# A helical minibinder against a DUF7344 protein

The starting design is an 84-residue minibinder that lays its second and third helices against a largely helical surface of its target, a DUF7344 domain-containing protein from Halobacteriales.

Target sequence: MGDTANDGGQLLVDLLEFLDAVASETLLSTSDSVFKLLGDEQRRHLVLYLTEQDTVTPLSRVALEITSRCNDTPYTDITPAEQERTRFRLEQEHLPRLADYDILSWSYGDDMVEPIPKTPFGGKENEA

Starting design: MRRRRRIRRLMRKIMKKYKKKLRELIKEAVENGREEIVYKELLKIFVELIGEMLDSGFSHSEMIEVLFEVAEDLKEFIKERLKQ

On binder helix 2, L43, K44 and V47 cover a patch around target L48, while D55 forms a salt bridge with target R44. Binder I50, H60, M63, I64 and L67 gather around target F35. Farther along helix 3, binder L74, K75, I78, K79 and L82 follow a hydrophobic stripe formed by target L12, L16 and L19, and K75 also pairs with target D20.

All structures and changes in binding described here are computed predictions, unconfirmed by measurement.

## Helix 2 and the patch around target L48

Trial 1, K40R/L43F, is expected to give a stronger binder than the starting design. Binder L43 touches only target T51, whereas the phenylalanine also reaches target V47, L48, E127 and A128. Binder R40 stays against target K118, bringing like charges close. The ring's broader hydrophobic contact is the likelier benefit, though the replacements are not tested separately. Both are carried forward.

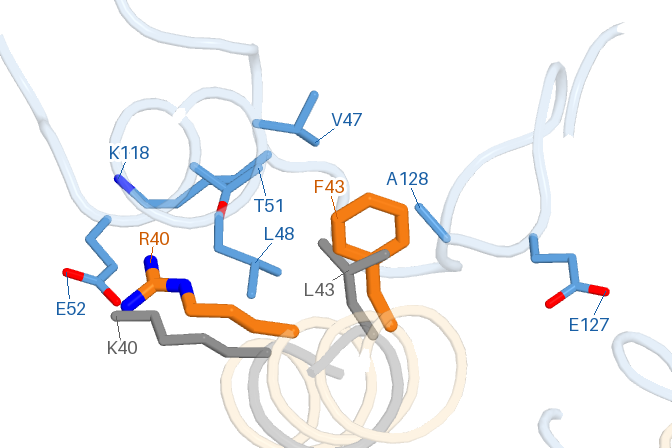
Binder K40R/L43F near target V47, L48, T51 and K118, with old side chains gray, new ones orange and target residues blue. Dashes in these pictures mark polar contacts in a single prediction; the text counts only contacts that most of the models share.

With R40Q/K44E, trial 2 is expected to yield a weaker binder. Binder Q40 leaves target K118 and hydrogen bonds to target T51, which looks favorable. However, K44 in the best design so far forms a salt bridge with target E52, and glutamate gives this up while keeping contact with target L48. The charge reversal may outweigh the new bond, and the pair is dropped.

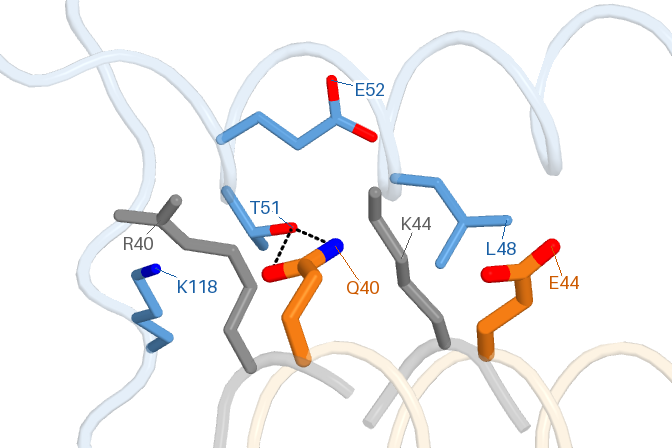
Binder R40Q/K44E with target L48, T51, E52 and K118.

## Helix 3 and the surroundings of target F35

Trial 3 introduces I64R/F68M, and the result is expected to be a much stronger binder. Like the isoleucine, binder R64 lies against target S31 and F35, but its charged tip adds a hydrogen bond to S31 and a salt bridge with target D32. Flexible M68 reaches target L27, where F68 has no lasting partner. Arginine seems suited to a site where an aromatic ring adjoins an acid, but either replacement could supply much of the gain. Both are kept.

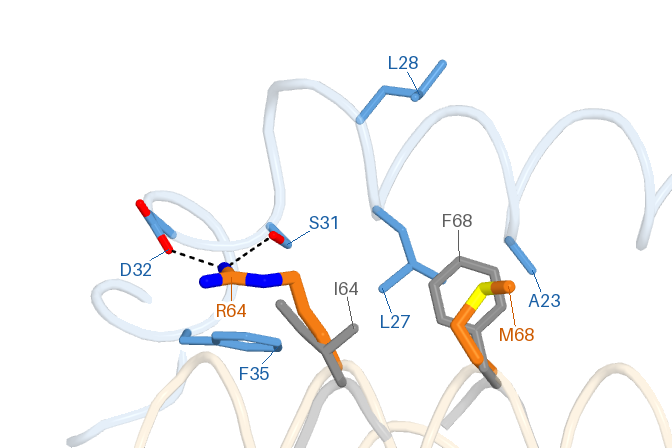
Binder I64R/F68M with target L27, S31, D32 and F35.

In trial 4, L54T/I78V is expected to leave binding about the same. Binder position 54 trades contact with target L38 for neighboring G39, and V78 retains target L12 while also touching L16. Both smaller side chains still find the surface, which may explain the tolerance. The best design so far stays as it is.

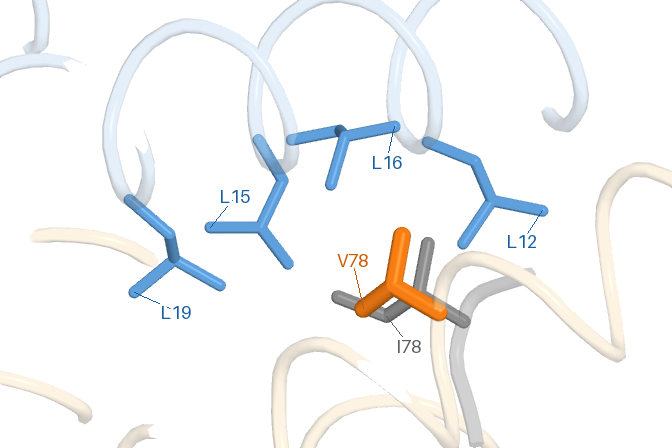
Binder I78V beside target L12, L15, L16 and L19.

Trial 5 combines L54T/A71I and is expected to produce a stronger binder. Binder T54 again moves from target L38 to G39. Binder A71 makes no consistent contact, but isoleucine extends to target L19, V22 and A23. Since L54T brings no net gain with its previous partner, filling this hydrophobic space is the more probable cause. Both replacements join the best design so far.

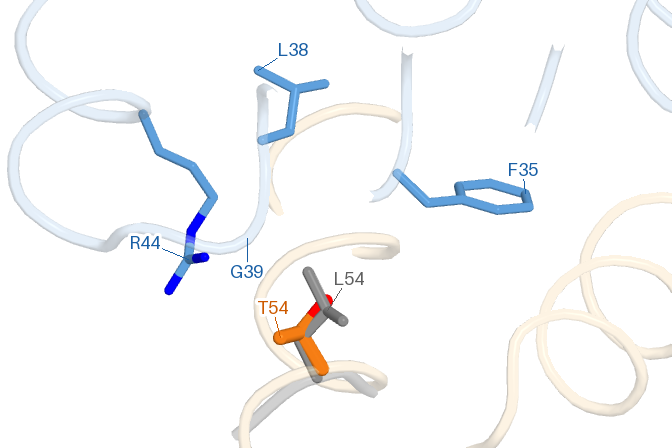
Binder L54T with target F35, L38, G39 and R44.

## The face of helix 2 and its partners on helix 3

The F43R/R64L design of trial 6 is expected to be a comparable binder. Binder R43 exchanges the ring's contacts with target V47, L48 and F121 for hydrogen bonds to target T51 and the P117 backbone. Binder L64 loses arginine's polar bonds to target T26, S31 and D32 and rests on target L27 and F35. Gains may offset losses, or each site may accept both kinds of chemistry. Neither replacement is kept.

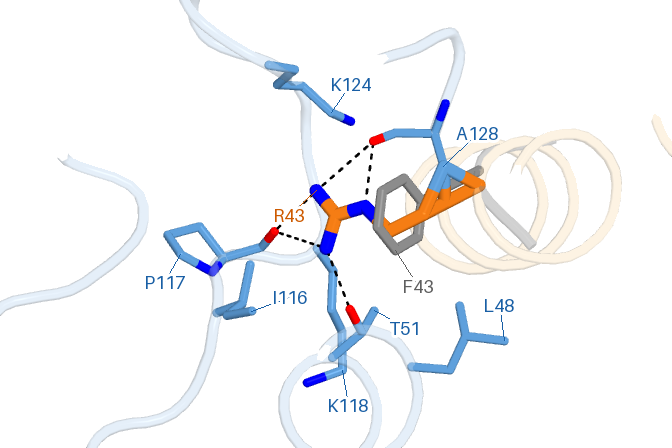
Binder F43R with target L48, T51, P117 and K118.

For F46Y/L82I, in trial 7, expected binding is essentially unchanged. Binder Y46 keeps target F121 and adds V34, while I82 holds target L12 and V13 but lets go of G9. These conservative replacements preserve most of the packing and are not adopted.

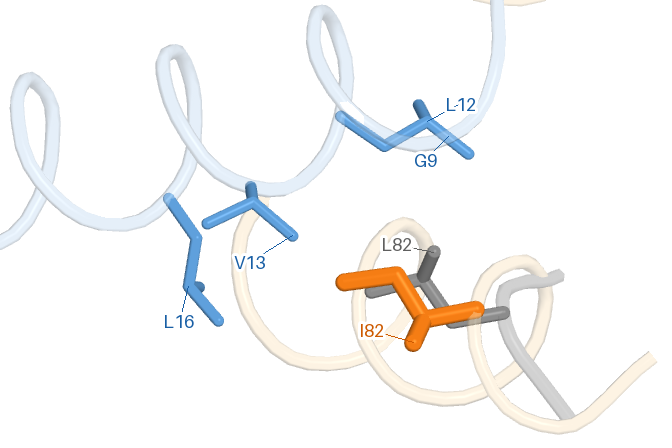
Binder L82I beside target G9, L12, V13 and L16.

Trial 8, F43E/V47A, is expected to make a much weaker binder. Binder F43 and V47 together cover target R44, V47, L48 and F121. Alanine loses its hold on the target, glutamate instead hydrogen bonds to the backbone of target G39, and the binder shifts, drawing its Y39 away from target L15 and F18. Stripping hydrophobic bulk from adjacent helical turns probably unseats helix 2, despite a new salt bridge from binder E36 to target R44. The pair is discarded.

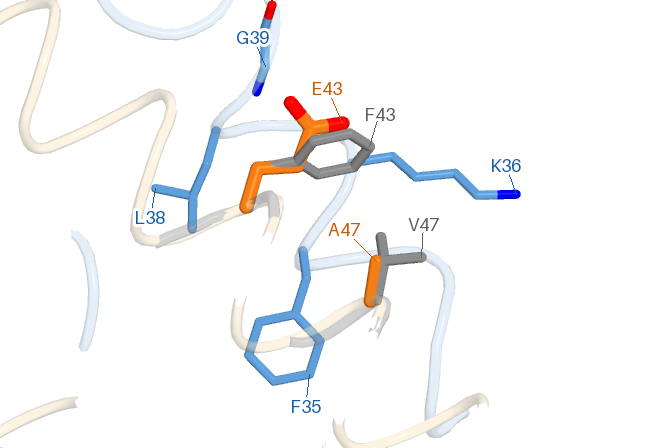
Binder F43E/V47A near target F35, K36, L38 and G39, with the old binder laid onto the new pose.

Trial 9 makes E36A/L67I, with no appreciable change in expected strength. Binder position 36 has no regular partner as either glutamate or alanine, and I67 meets target T26 and F35 just as leucine does. The site appears to accept either branching pattern, and the best design so far stands.

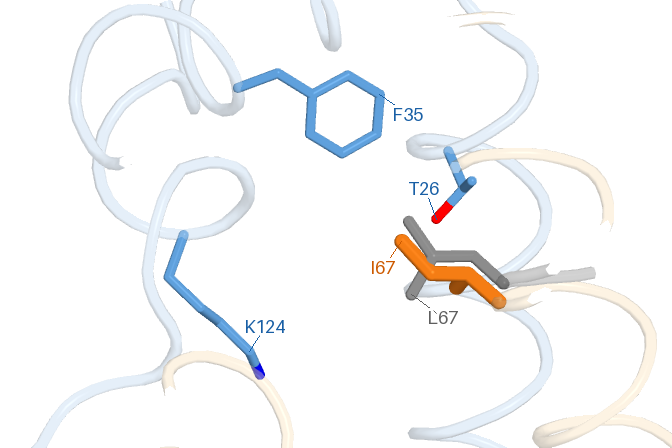
Binder L67I with target T26, F35 and K124.

## Binder position 46 and the target's leucine stripe

I26V/F46M, in trial 10, is expected to give a binder of similar strength. On binder helix 1, position 26 only grazes target L12 and L15 with either side chain. Binder M46 loses the ring's contact with target F121, suggesting that this contact contributes little. The replacements are set aside.

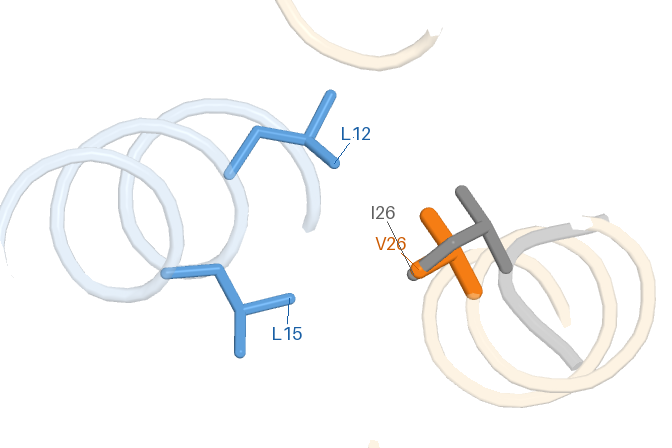
Binder I26V near target L12 and L15.

From F46L/K75P, in trial 11, a much weaker binder is expected. Binder K75 lays its hydrocarbon stem across target L16 and L19 and pairs its charge with D20; proline does neither. Proline also lacks the backbone amide hydrogen that a helix uses, so it may distort helix 3. Binder L46 loses target F121, but the same loss is tolerated with methionine, making proline the main suspect. Neither is retained.

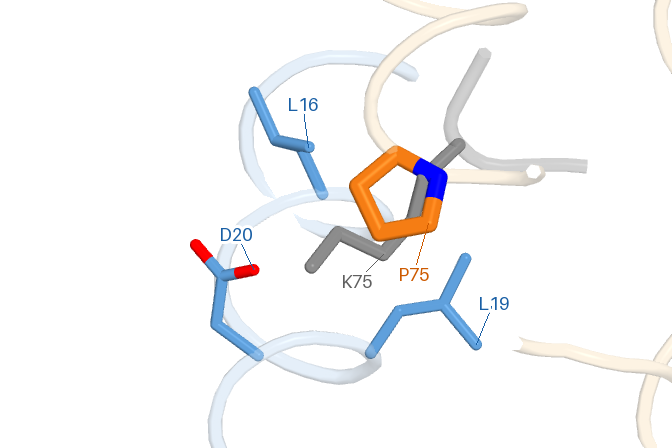
Binder K75P with target L16, L19 and D20.

Trial 12 tests I26V/F46G and is expected to bind about as well as the best design so far. Binder V26 now settles against target L15, while glycine removes the side chain at 46 and its contact with target F121. This supports the view that the ring is dispensable for predicted binding, though the pair is not carried forward.

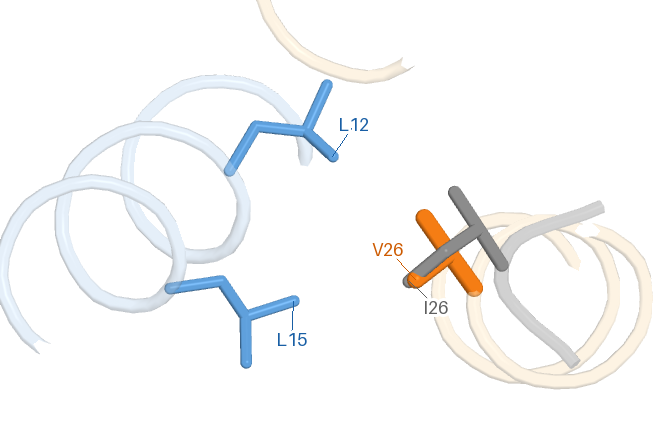
Binder I26V alongside target L12 and L15.

## Helix 3 and the target's acidic residues

In trial 13, E35A/R64Q is expected to give a weaker binder. Binder A35 keeps only a faint version of glutamate's contact with target L11. Binder Q64 preserves the hydrogen bond to the target T26 backbone but loses the bond to S31, the salt bridge with D32 and the contact with F35. A shorter, neutral side chain plausibly serves this site less well, although E35A may share the cost. Both are dropped.

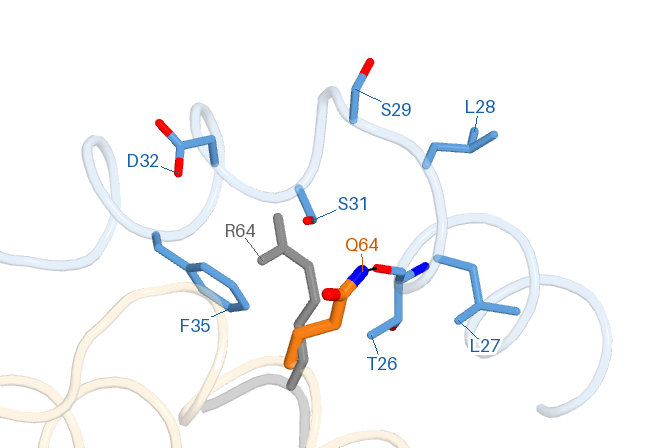
Binder R64Q with target T26, S31, D32 and F35.

The K75H/L82F design of trial 14 is expected to be a weaker binder. Binder H75 still lies on target L16 and L19, but offers D20 a hydrogen bond in place of a salt bridge. Binder F82 touches target G9, L12 and V13, as leucine does. Histidine is mostly uncharged at neutral pH, so the lost ion pair is a reasonable explanation, though the bulk of F82 could also matter. The pair is not kept.

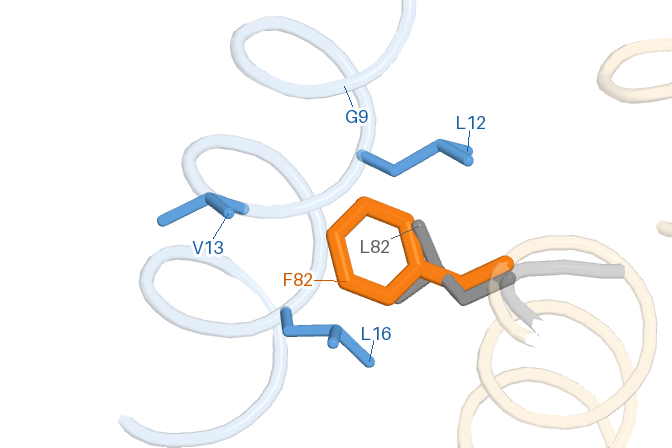
Binder L82F beside target G9, L12, V13 and L16.

Trial 15 brings in G51W/R64Y, and a much weaker binder is expected. Binder Y64 contacts target L27 and F35 but forfeits the polar bonds to T26, S31 and D32. Binder W51 presses against target R44, which glycine scarcely reaches. Leucine at 64 makes the same exchange in trial 6 without a net penalty, so the lost bonds may not be the whole explanation; the large rings may also fit poorly. Both are discarded.

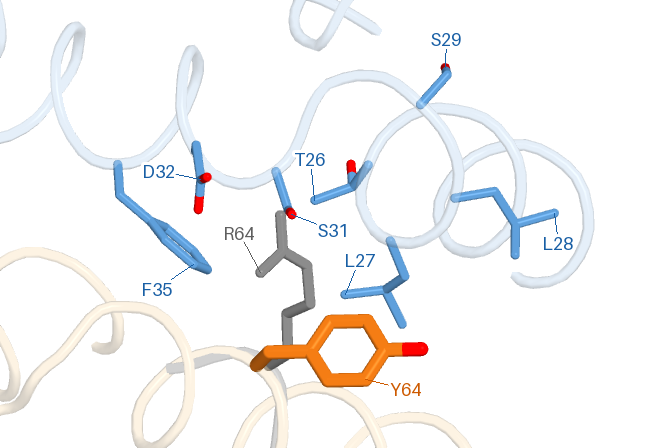
Binder R64Y with target T26, L27, S31, D32 and F35.

## The middle and tip of helix 3

With S56A/M68L, trial 16 is expected to give an equivalent binder. Binder position 56 has no persistent contact before or after, and L68 covers target A23, T26 and L27 as methionine does. Either nonaromatic hydrophobic side chain seems to serve, and the best design so far is retained.

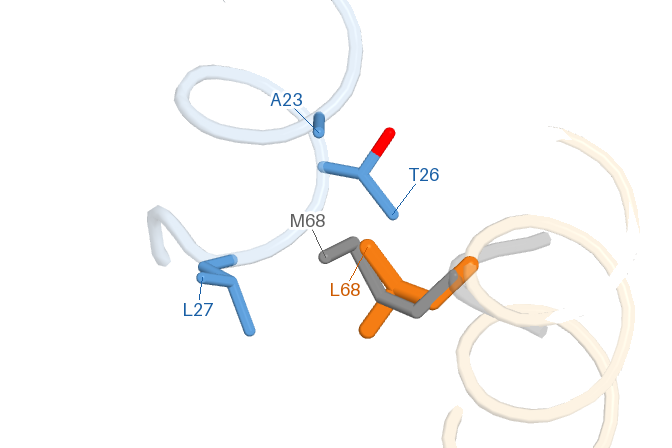
Binder M68L with target A23, T26 and L27.

Trial 17, R81Y/L82S, leaves expected binding about level. Binder position 81 merely brushes target L12 in either form. Binder S82 gives up leucine's packing against target G9, L12 and V13, keeping only a glancing touch on L12. Contacts at this helix tip apparently matter little, and neither replacement is adopted.

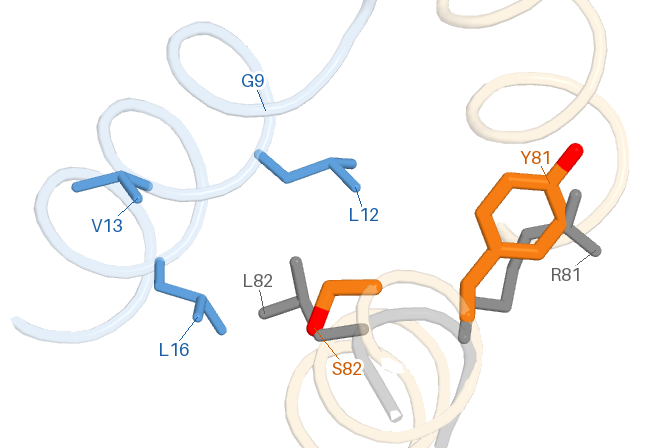
Binder R81Y/L82S near target G9, L12, V13 and L16.

## The interface as a whole

The best design overall comes from trial 5 and carries K40R/L43F/L54T/I64R/F68M/A71I. It is expected to be a much stronger binder than the starting design, and its interface is predicted with confidence.

Final design: MRRRRRIRRLMRKIMKKYKKKLRELIKEAVENGREEIVYRELFKIFVELIGEMTDSGFSHSEMREVLMEVIEDLKEFIKERLKQ

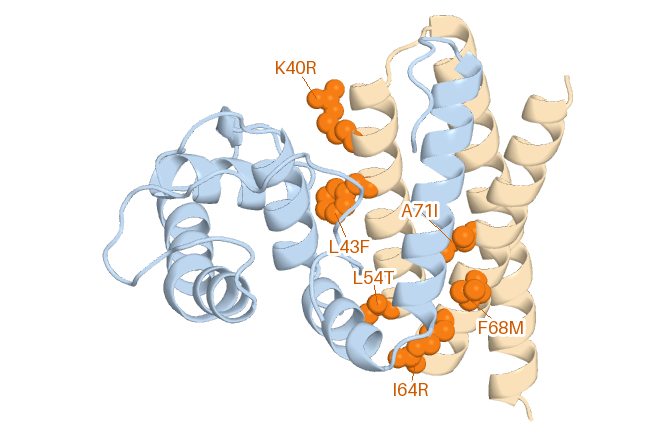
The final complex, with the target pale blue, the binder pale orange and side chains that differ from the start shown as orange spheres.

The predictions favor a hydrophobic binder face bordered by complementary charges. On binder helix 2, that means F43 and V47 over the patch around target L48, with lysine retained at 44. On helix 3, it means isoleucine at 71 against target L19, V22 and A23, and methionine or leucine at 68. Long, positive side chains suit binder positions 64 and 75, where they can lie on nonpolar surface and reach target D32 and D20, respectively, although leucine at 64 is tolerated alongside R43.

Binder position 46 accepts anything from glycine to tyrosine among the neutral variants, and 82 can shrink to serine. The changes to avoid, each inferred from paired replacements, are an acid at binder 43 with a trimmed 47, charge reversal at 44, large aromatics at 51 and 64 together, glutamine at 64, and histidine or especially proline at 75.